Side-chain swaps in a nanobody designed against ribonuclease VapC

The target was ribonuclease VapC from Myxococcota, or possibly one domain of it: MFLVDTNIVSELPRPRPAMEVVRWLQRQPIIMLSVISVEELAFGVARAPVNRRAKLARWLDDLVEAARIVEVTEPIARAAGELRAAREIAGRRVAQADMLIAATALVHGFSLVTRNVRDFVECGVALIDPFED

The starting binder was a nanobody of 118 residues: EVQLVESGGGLVQPGGSLRLSCTASGMTFVFLEMGWYRQAPGNQRELAATISMGGWTNYADSVKGRFTISRDKNTVYLQMNSLKPEDTAVYYCHLLRPSRSGGEIDYWGQGTQVTVSS

Computed backbone of the complex, before any changes:
């Protein structure tokens, strides 16, 4: 099972999305997203140029309707806090959102699909970058 | 199996309007491009309008300002206003997706006739 990071699905509404990403997503029976990714996408849509907002909002609605949205449960939140503390102790600063997404994948036993492999190194989650295919 | 079903063609007077629709079944909403091509008798099939997942559009010069393409999930619409006799053609729905073997694969509808005649 694959949890898809925000930066992978955000490729889709671009004028010329990377074919590798589109092909990879088409092979999946369902797109699985963290609820945290929905927050990040909604933020991006709200900040988009005015002439693009309605079209991107419609795209986001389509994505959310077609995807399985994975919620942040109490065990996921605990795991995310532990990951964030461990990485800070190791001298790394990582975004809270990234740790919530990584913890979601860990608790469910999912592989995380992302372009930002470096942000998730040493989190204990299996990583896939469709651009390296 | 991906299938494209078009509707909305017909006979209309010059200056009139028609709205074509095309629904793609057998796929998720993930694709490279959807749109409409047209073919008049004796001519090659030519692009009329295309739209991407993010709503990026492209139009042939001959239809700019008169045709508007839009999308709702797997259904694409072509609003054709101010129709001219030159717009008479079979209009084909088109879907572009990546192929399994690398590269791209085209899917075509069966076509719907648009006739603009006084």
């Amino acid at each position: 099972m694959f949890l898809v990071d925000t930066n992978i699905v955000s490729e889709l509404p671009r004028p010329r999305p990377a074919m590798e990403v589109v092909r990879w997503l088409q092979r999946q029976p369902i797109i699985m997203l963290s609820v945290i990714s929905v927050e990040e996408l909604a933020f991006g849509v709200a900040r988009a140029p005015v002439n693009r907002r309605a079209k991107l909002a419609r795209w986001l609605d389509d994505l959310v309707e077609a995807a399985r949205i994975v919620e942040v449960t109490e065990p996921i939140a605990r795991a995310a806090g532990e990951l964030r503390a461990a990485r800070e102790i190791a001298g790394r600063r990582v975004a809270q959102a990234d740790m919530l997404i990584a913890a979601t994948a860990l608790v469910h036993g999912f592989s995380l699909v992302t372009r930002n492999v470096r942000d998730f190194v040493e989190c204990g989650v299996a990583l896939i970058d469709p651009f390296e295919d | 199996e991906v299938q494209l079903v078009e509707s909305g063609g017909g006979l209309v007077q010059p200056g009139g309007s028609l709205r074509l629709s095309c629904t793609a079944s057998g796929m998720t909403f993930v694709f490279l491009e959807m749109g409409w091509y047209r073919q008049a008798p004796g001519n090659q099939r030519e692009l009329a309008a295309t739209i991407s997942m993010g709503g990026w559009t492209n139009y042939a010069d001959s239809v700019k300002g008169r045709f508007t393409i839009s999308r709702d999930k797997n259904t694409v619409y072509l609003q054709m206003n101010s129709l001219k006799p030159e717009d008479t053609a079979v209009y084909y729905c088109h879907l572009l997706r990546p192929s399994r073997s690398g590269g791209e694969i085209d899917y075509w509808g069966q076509g719907t006739q648009v006739t603009v005649s006084s």

The site was mostly helical and drew on two stretches of the target, Leu12 to Ile31 and Arg52 to Ala66. Residues are numbered sequentially along each chain, without an antibody scheme. All structures were modelled, and every outcome was a prediction from a computed interface score, not a measurement.

In the starting design, CDR1 laid Phe29 against target Asp62, Leu63 and Ala66, while Val30 and Leu32 met target Val22. In CDR2, Met53 touched target Leu12, and Gly54, Gly55 and Trp56 all made hydrogen bonds across the interface. CDR3 followed the target helix from Met19 to Gln26, and framework Arg71 and Lys73 formed salt bridges with target Asp62 and Glu65, respectively. Each mutant was made from the best design so far, called the parent, and compared with it.

The first mutant combined G54A in CDR2 with R97V in CDR3 and was far inferior by the score. In the parent, Gly54 made a backbone hydrogen bond to target Arg52, and Arg97 rested on target Gln26. The mutant could not be placed reliably on the target, so there were no new contacts to examine. Position 54 may have lacked room for a side chain, but neither swap could be blamed alone.

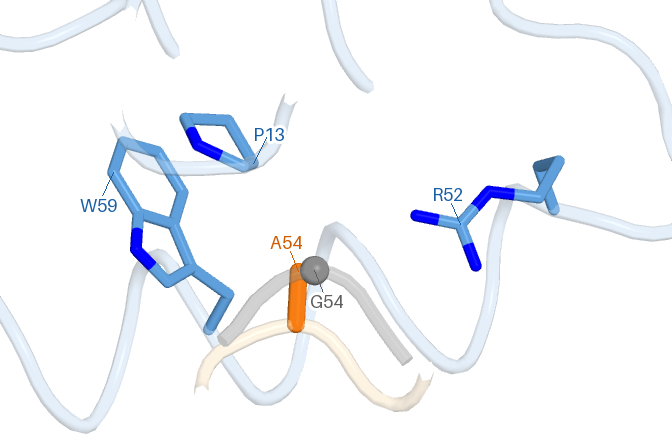
The G54A swap beside target Pro13, Arg52 and Trp59, with the old side chain in gray, the new one in orange and target residues in blue. In every panel, a dashed line is a polar contact in that particular model; the text follows the consensus of the predictions, so the two can differ.

Pairing V30L in CDR1 with R97G gave a mutant inferior to the parent. Val30 had contacted target Leu12, Val22 and Gln26, with a backbone hydrogen bond to Gln26. The longer leucine reached target Leu25 and Ile31 but gave up Val22 and the hydrogen bond, while Gly97 held no lasting contact. Elsewhere, binder Met27 gained target Gln26 and binder Pro98 lost target Met19. The gains apparently did not cover the losses.

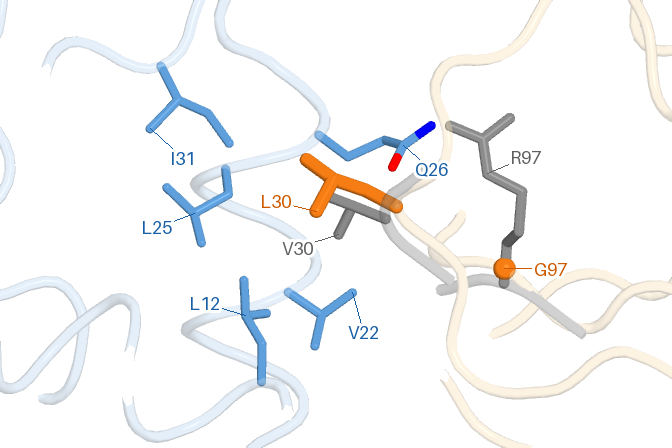
The V30L and R97G swaps with target Leu12, Val22, Leu25, Gln26 and Ile31.

With F29M in CDR1 and S99Y in CDR3, the design was far inferior by the score. Phe29 had lain on target Asp62, Leu63 and Ala66, and the Ser99 backbone had bonded to target Arg23. No dependable complex emerged for the mutant. Trading a rigid ring for a flexible chain could have loosened the packing, although this was not separated from the effect of the tyrosine.

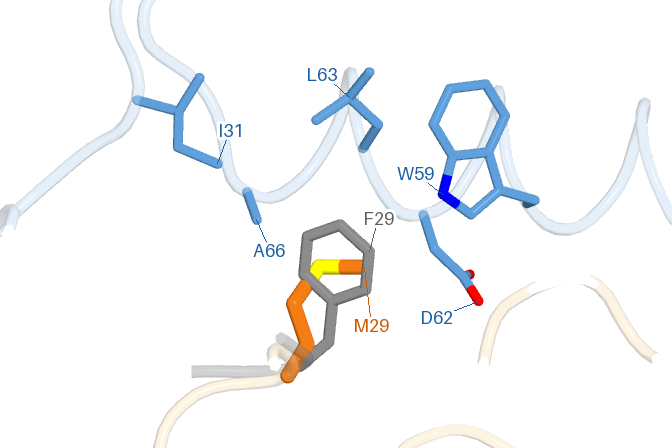
The F29M swap with target Ile31, Trp59, Asp62, Leu63 and Ala66.

The single CDR2 swap G55Y proved far superior by the score, and this mutant became the parent. Gly55 had offered only a backbone hydrogen bond to target Lys55. Tyrosine instead packed against target Lys55, Arg58 and Trp59 and hydrogen bonded to Asp62. An aromatic ring can cover both a tryptophan and the hydrocarbon stems of lysine and arginine, which probably explained much of the gain. Binder Asp72 also ceased to lie near the like charge of target Asp62, while binder Val30 lost touch with target Leu12.

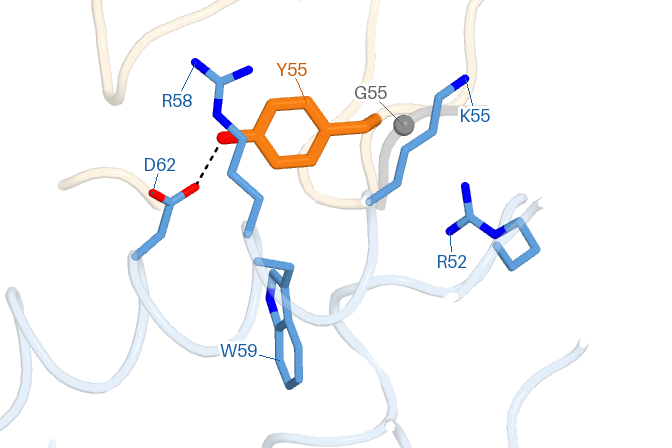
The G55Y swap with target Arg52, Lys55, Arg58, Trp59 and Asp62.

R100D reversed a charge in CDR3, and the result was superior to the parent. Arg100 had only grazed target Arg23, whereas Asp100 formed a salt bridge with target Arg27. These target arginines sat one helical turn apart, making a positive patch that would be expected to favor an acid over another arginine. Asp100 was carried forward with Tyr55.

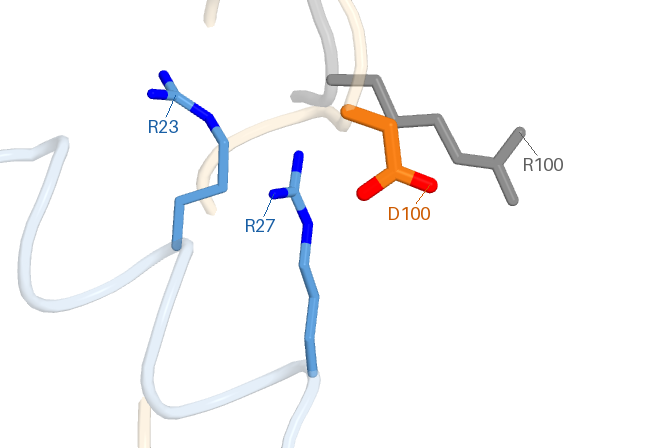
The R100D swap with target Arg23 and Arg27.

The CDR1 mutant F31L was inferior by the score. Phe31 had made marginal contact with target Val22, and Leu31 made none that persisted, although binder Arg97 picked up packing against target Gln26. These small differences did not explain the decline.

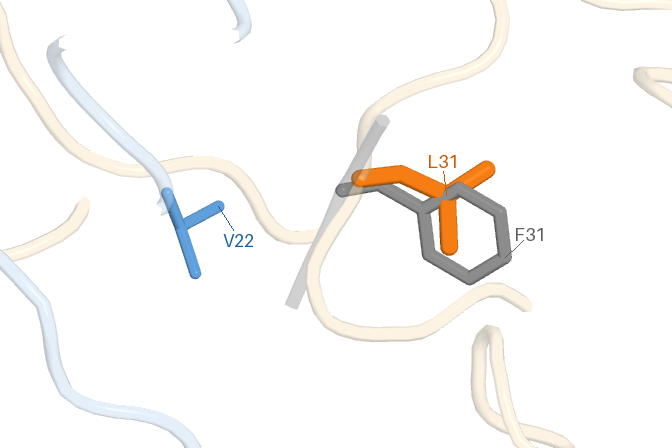
The F31L swap with target Val22.

Introducing P98H into CDR3 left the design inferior to its parent. Pro98 had nestled among target Met19, Val22, Arg23 and Gln26, with a backbone hydrogen bond to Gln26, and histidine kept only Met19. The losses spread: binder Phe29 left target Leu63, binder Leu32 left target Val22, and binder Arg97 lost the hydrogen bond it had by then formed with target Gln26. The larger, more polar ring seemed to fit this helix face poorly.

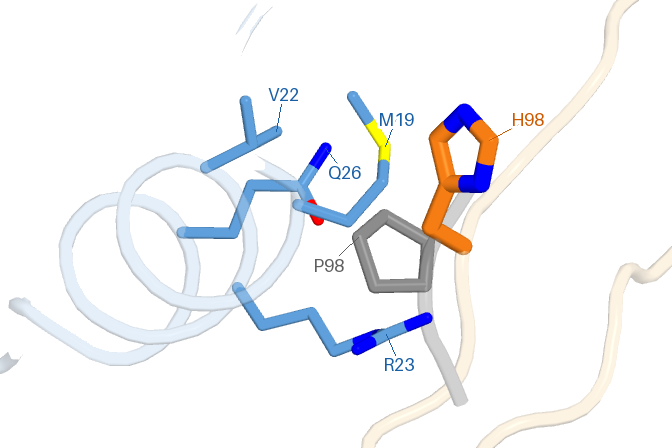
The P98H swap with target Met19, Val22, Arg23 and Gln26.

By the score, the CDR2 mutant Y55I was far inferior. The parent's tyrosine had engaged target Lys55, Arg58, Trp59 and Asp62, but with isoleucine the modelled arrangement became uncertain. Hydrophobicity alone was evidently insufficient. A side chain that branches next to the backbone may have strained the loop while failing to supply a flat face.

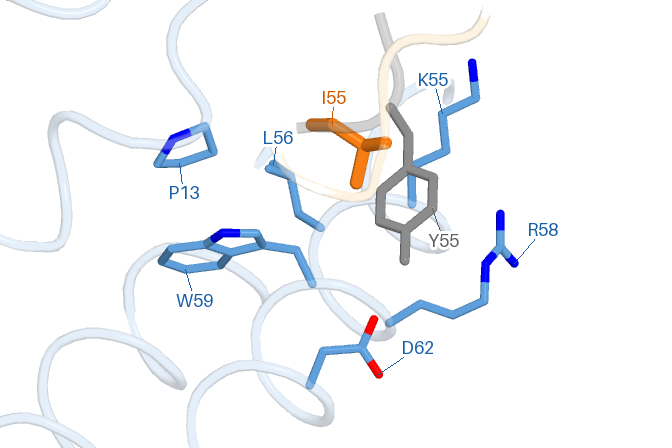
The Y55I swap with target Pro13, Lys55, Leu56, Arg58, Trp59 and Asp62.

The adjacent CDR3 swaps R97L and P98V together made a superior mutant, and both were retained. Leu97 packed against target Gln26 where arginine had hydrogen bonded to it. Val98 no longer packed against Gln26, but it preserved the backbone bond to that residue and the contacts with target Met19, Val22 and Arg23. The backbone hydrogen bond to target Arg23 passed from binder Ser99 to Asp100. The two aliphatic residues may have seated the loop more comfortably along the helix, though their separate contributions were unknown.

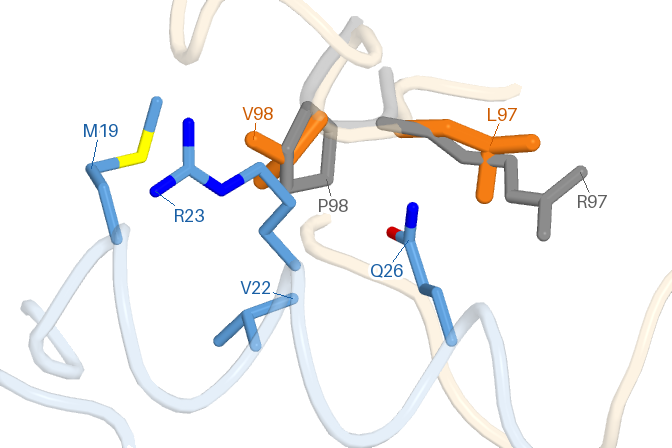
The R97L and P98V swaps with target Met19, Val22, Arg23 and Gln26.

A mutant bearing Y55F and S99A scored about level with the parent, which was kept. Phe55 still lay against target Lys55, Arg58 and Trp59 but lacked the hydroxyl that had bonded to target Asp62, and binder Arg71 lost its salt bridge to the same aspartate. Ala99, like serine, only brushed target Arg23. Unless the swaps offset each other, the ring mattered more at position 55 than its hydrogen bond did.

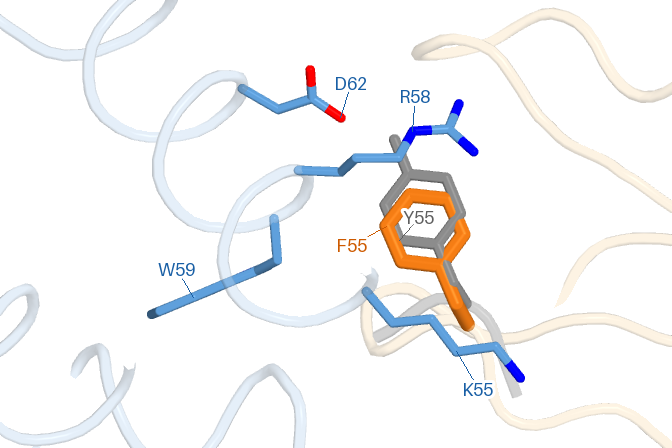
The Y55F swap with target Lys55, Arg58, Trp59 and Asp62.

V98I left the score essentially unchanged and was not adopted. Isoleucine reproduced valine's contacts with target Met19, Val22 and Arg23 and its backbone bond to Gln26. The backbone hydrogen bond of binder Asp100 moved from target Arg23 to Arg27. The position appeared to accept an extra carbon without profiting from it.

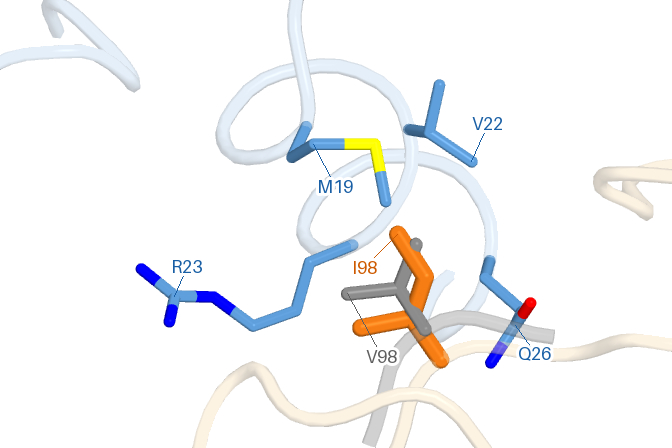
The V98I swap with target Met19, Val22, Arg23 and Gln26.

Combining Y55P with V98N produced a far inferior mutant, for which no trustworthy placement was found. Proline removed the ring that had covered target Lys55, Arg58 and Trp59, and it restricted the backbone as well. Asparagine put a polar amide where valine had met target Met19 and Val22. Either swap could plausibly have caused the drop.

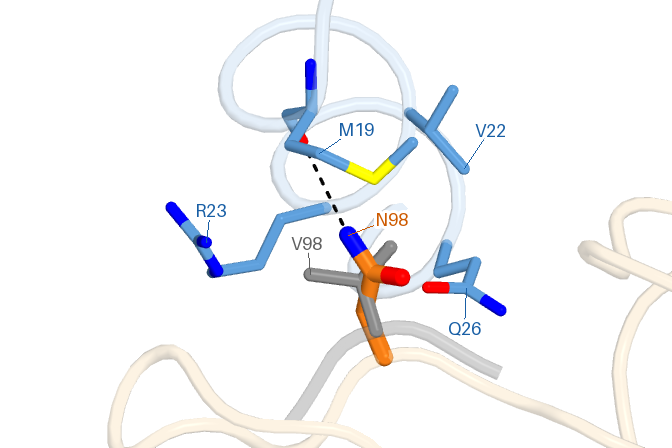
The V98N swap with target Met19, Val22, Arg23 and Gln26.

The CDR2 swap G54Y was far inferior by the score. Tyr54 found contacts with target Pro13 and Trp59, but the glycine's backbone bond to target Arg52 disappeared. Its neighbours also suffered: binder Tyr55 lost target Trp59, and binder Trp56 lost both its hydrogen bond to target Pro13 and its packing against Pro15. The new ring seemed to compete for surface that the loop already used well.

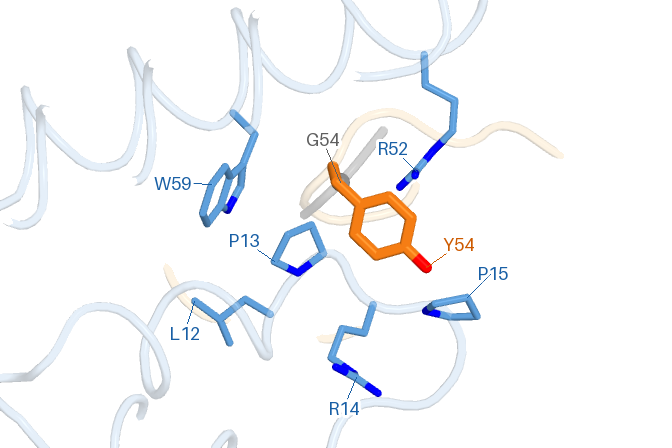
The G54Y swap with target Leu12, Pro13, Arg14, Pro15, Arg52 and Trp59.

L32E, in CDR1, yielded a design inferior to the parent. Leu32 had rested on target Met19 and Val22, whereas Glu32 only skimmed target Met19 and Gln26. A carboxylate is costly to remove from water, and this nonpolar patch presumably offered little in return.

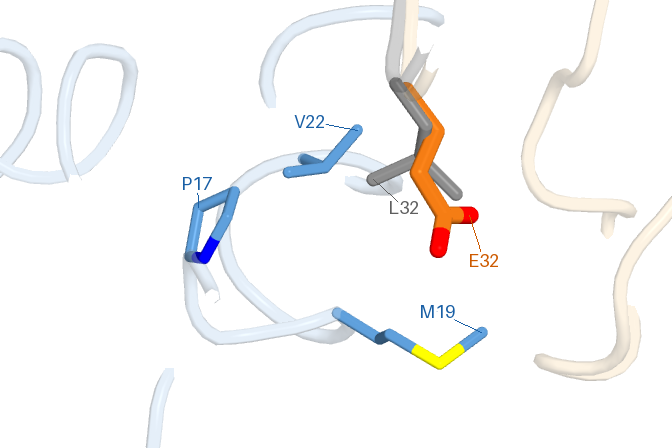
The L32E swap with target Pro17, Met19 and Val22.

The mutant carrying W56D and S99Y came out inferior by the score. Trp56 had packed against target Pro15 and Arg52 and hydrogen bonded to the backbone of target Pro13. Asp56 exchanged these contacts for salt bridges with target Arg52 and Lys55, while binder Gly54 lost its backbone bond to Arg52. Tyr99 remained as peripheral to target Arg23 as serine had been. Charge pairing probably failed to replace the broad indole, although a cost from Tyr99 could not be excluded.

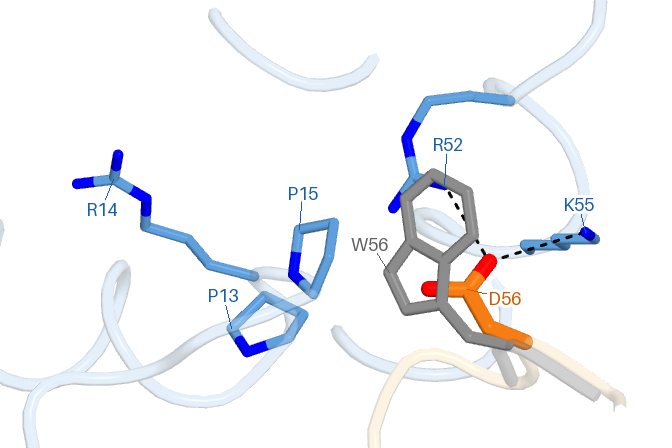
The W56D swap with target Pro13, Arg14, Pro15, Arg52 and Lys55.

The best design overall thus carried G55Y, R97L, P98V and R100D. It was far superior to the start by the score, and its interface was predicted with confidence.

Its sequence was: EVQLVESGGGLVQPGGSLRLSCTASGMTFVFLEMGWYRQAPGNQRELAATISMGYWTNYADSVKGRFTISRDKNTVYLQMNSLKPEDTAVYYCHLLLVSDSGGEIDYWGQGTQVTVSS

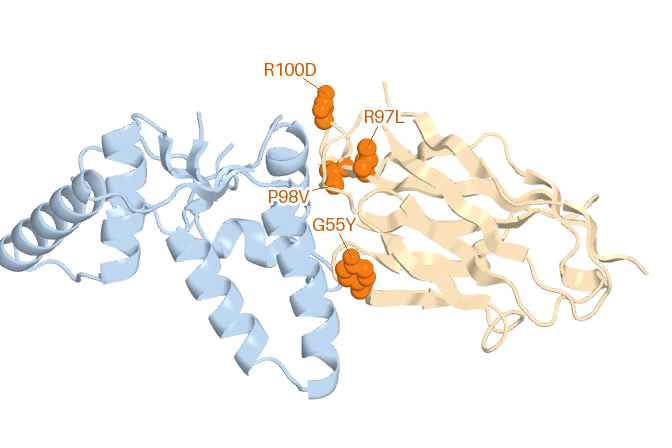
The whole final complex, with the target in pale blue, the binder in pale orange and side chains that differ from the start as orange spheres.

Taken together, the predictions favored an aromatic ring at binder position 55, lying across target Lys55, Arg58 and Trp59, with tyrosine and phenylalanine appearing about equally suitable. On either side, they favored keeping Gly54 against target Arg52 and Trp56 against target Pro13 and Pro15. In CDR3 they favored Leu97 together with valine or isoleucine at 98, along the helix from target Met19 to Gln26, and an aspartate at 100 to pair with target Arg27. Binder Phe29, Val30, Leu32 and Met53 supplied further nonpolar packing, and Arg71 and Lys73 matched target Asp62 and Glu65, although positions 53, 71 and 73 were never varied.

The clearest things to avoid, by the same predictions, were a bulky ring at binder position 54, isoleucine at 55, histidine at 98, an acid at 32 and leucine at 31. Methionine at 29, leucine at 30, alanine at 54, proline at 55, aspartate at 56, valine or glycine at 97, asparagine at 98 and tyrosine at 99 were suspect only as members of double mutants. In general, the modelled target rewarded new contacts when the packing around them was largely preserved.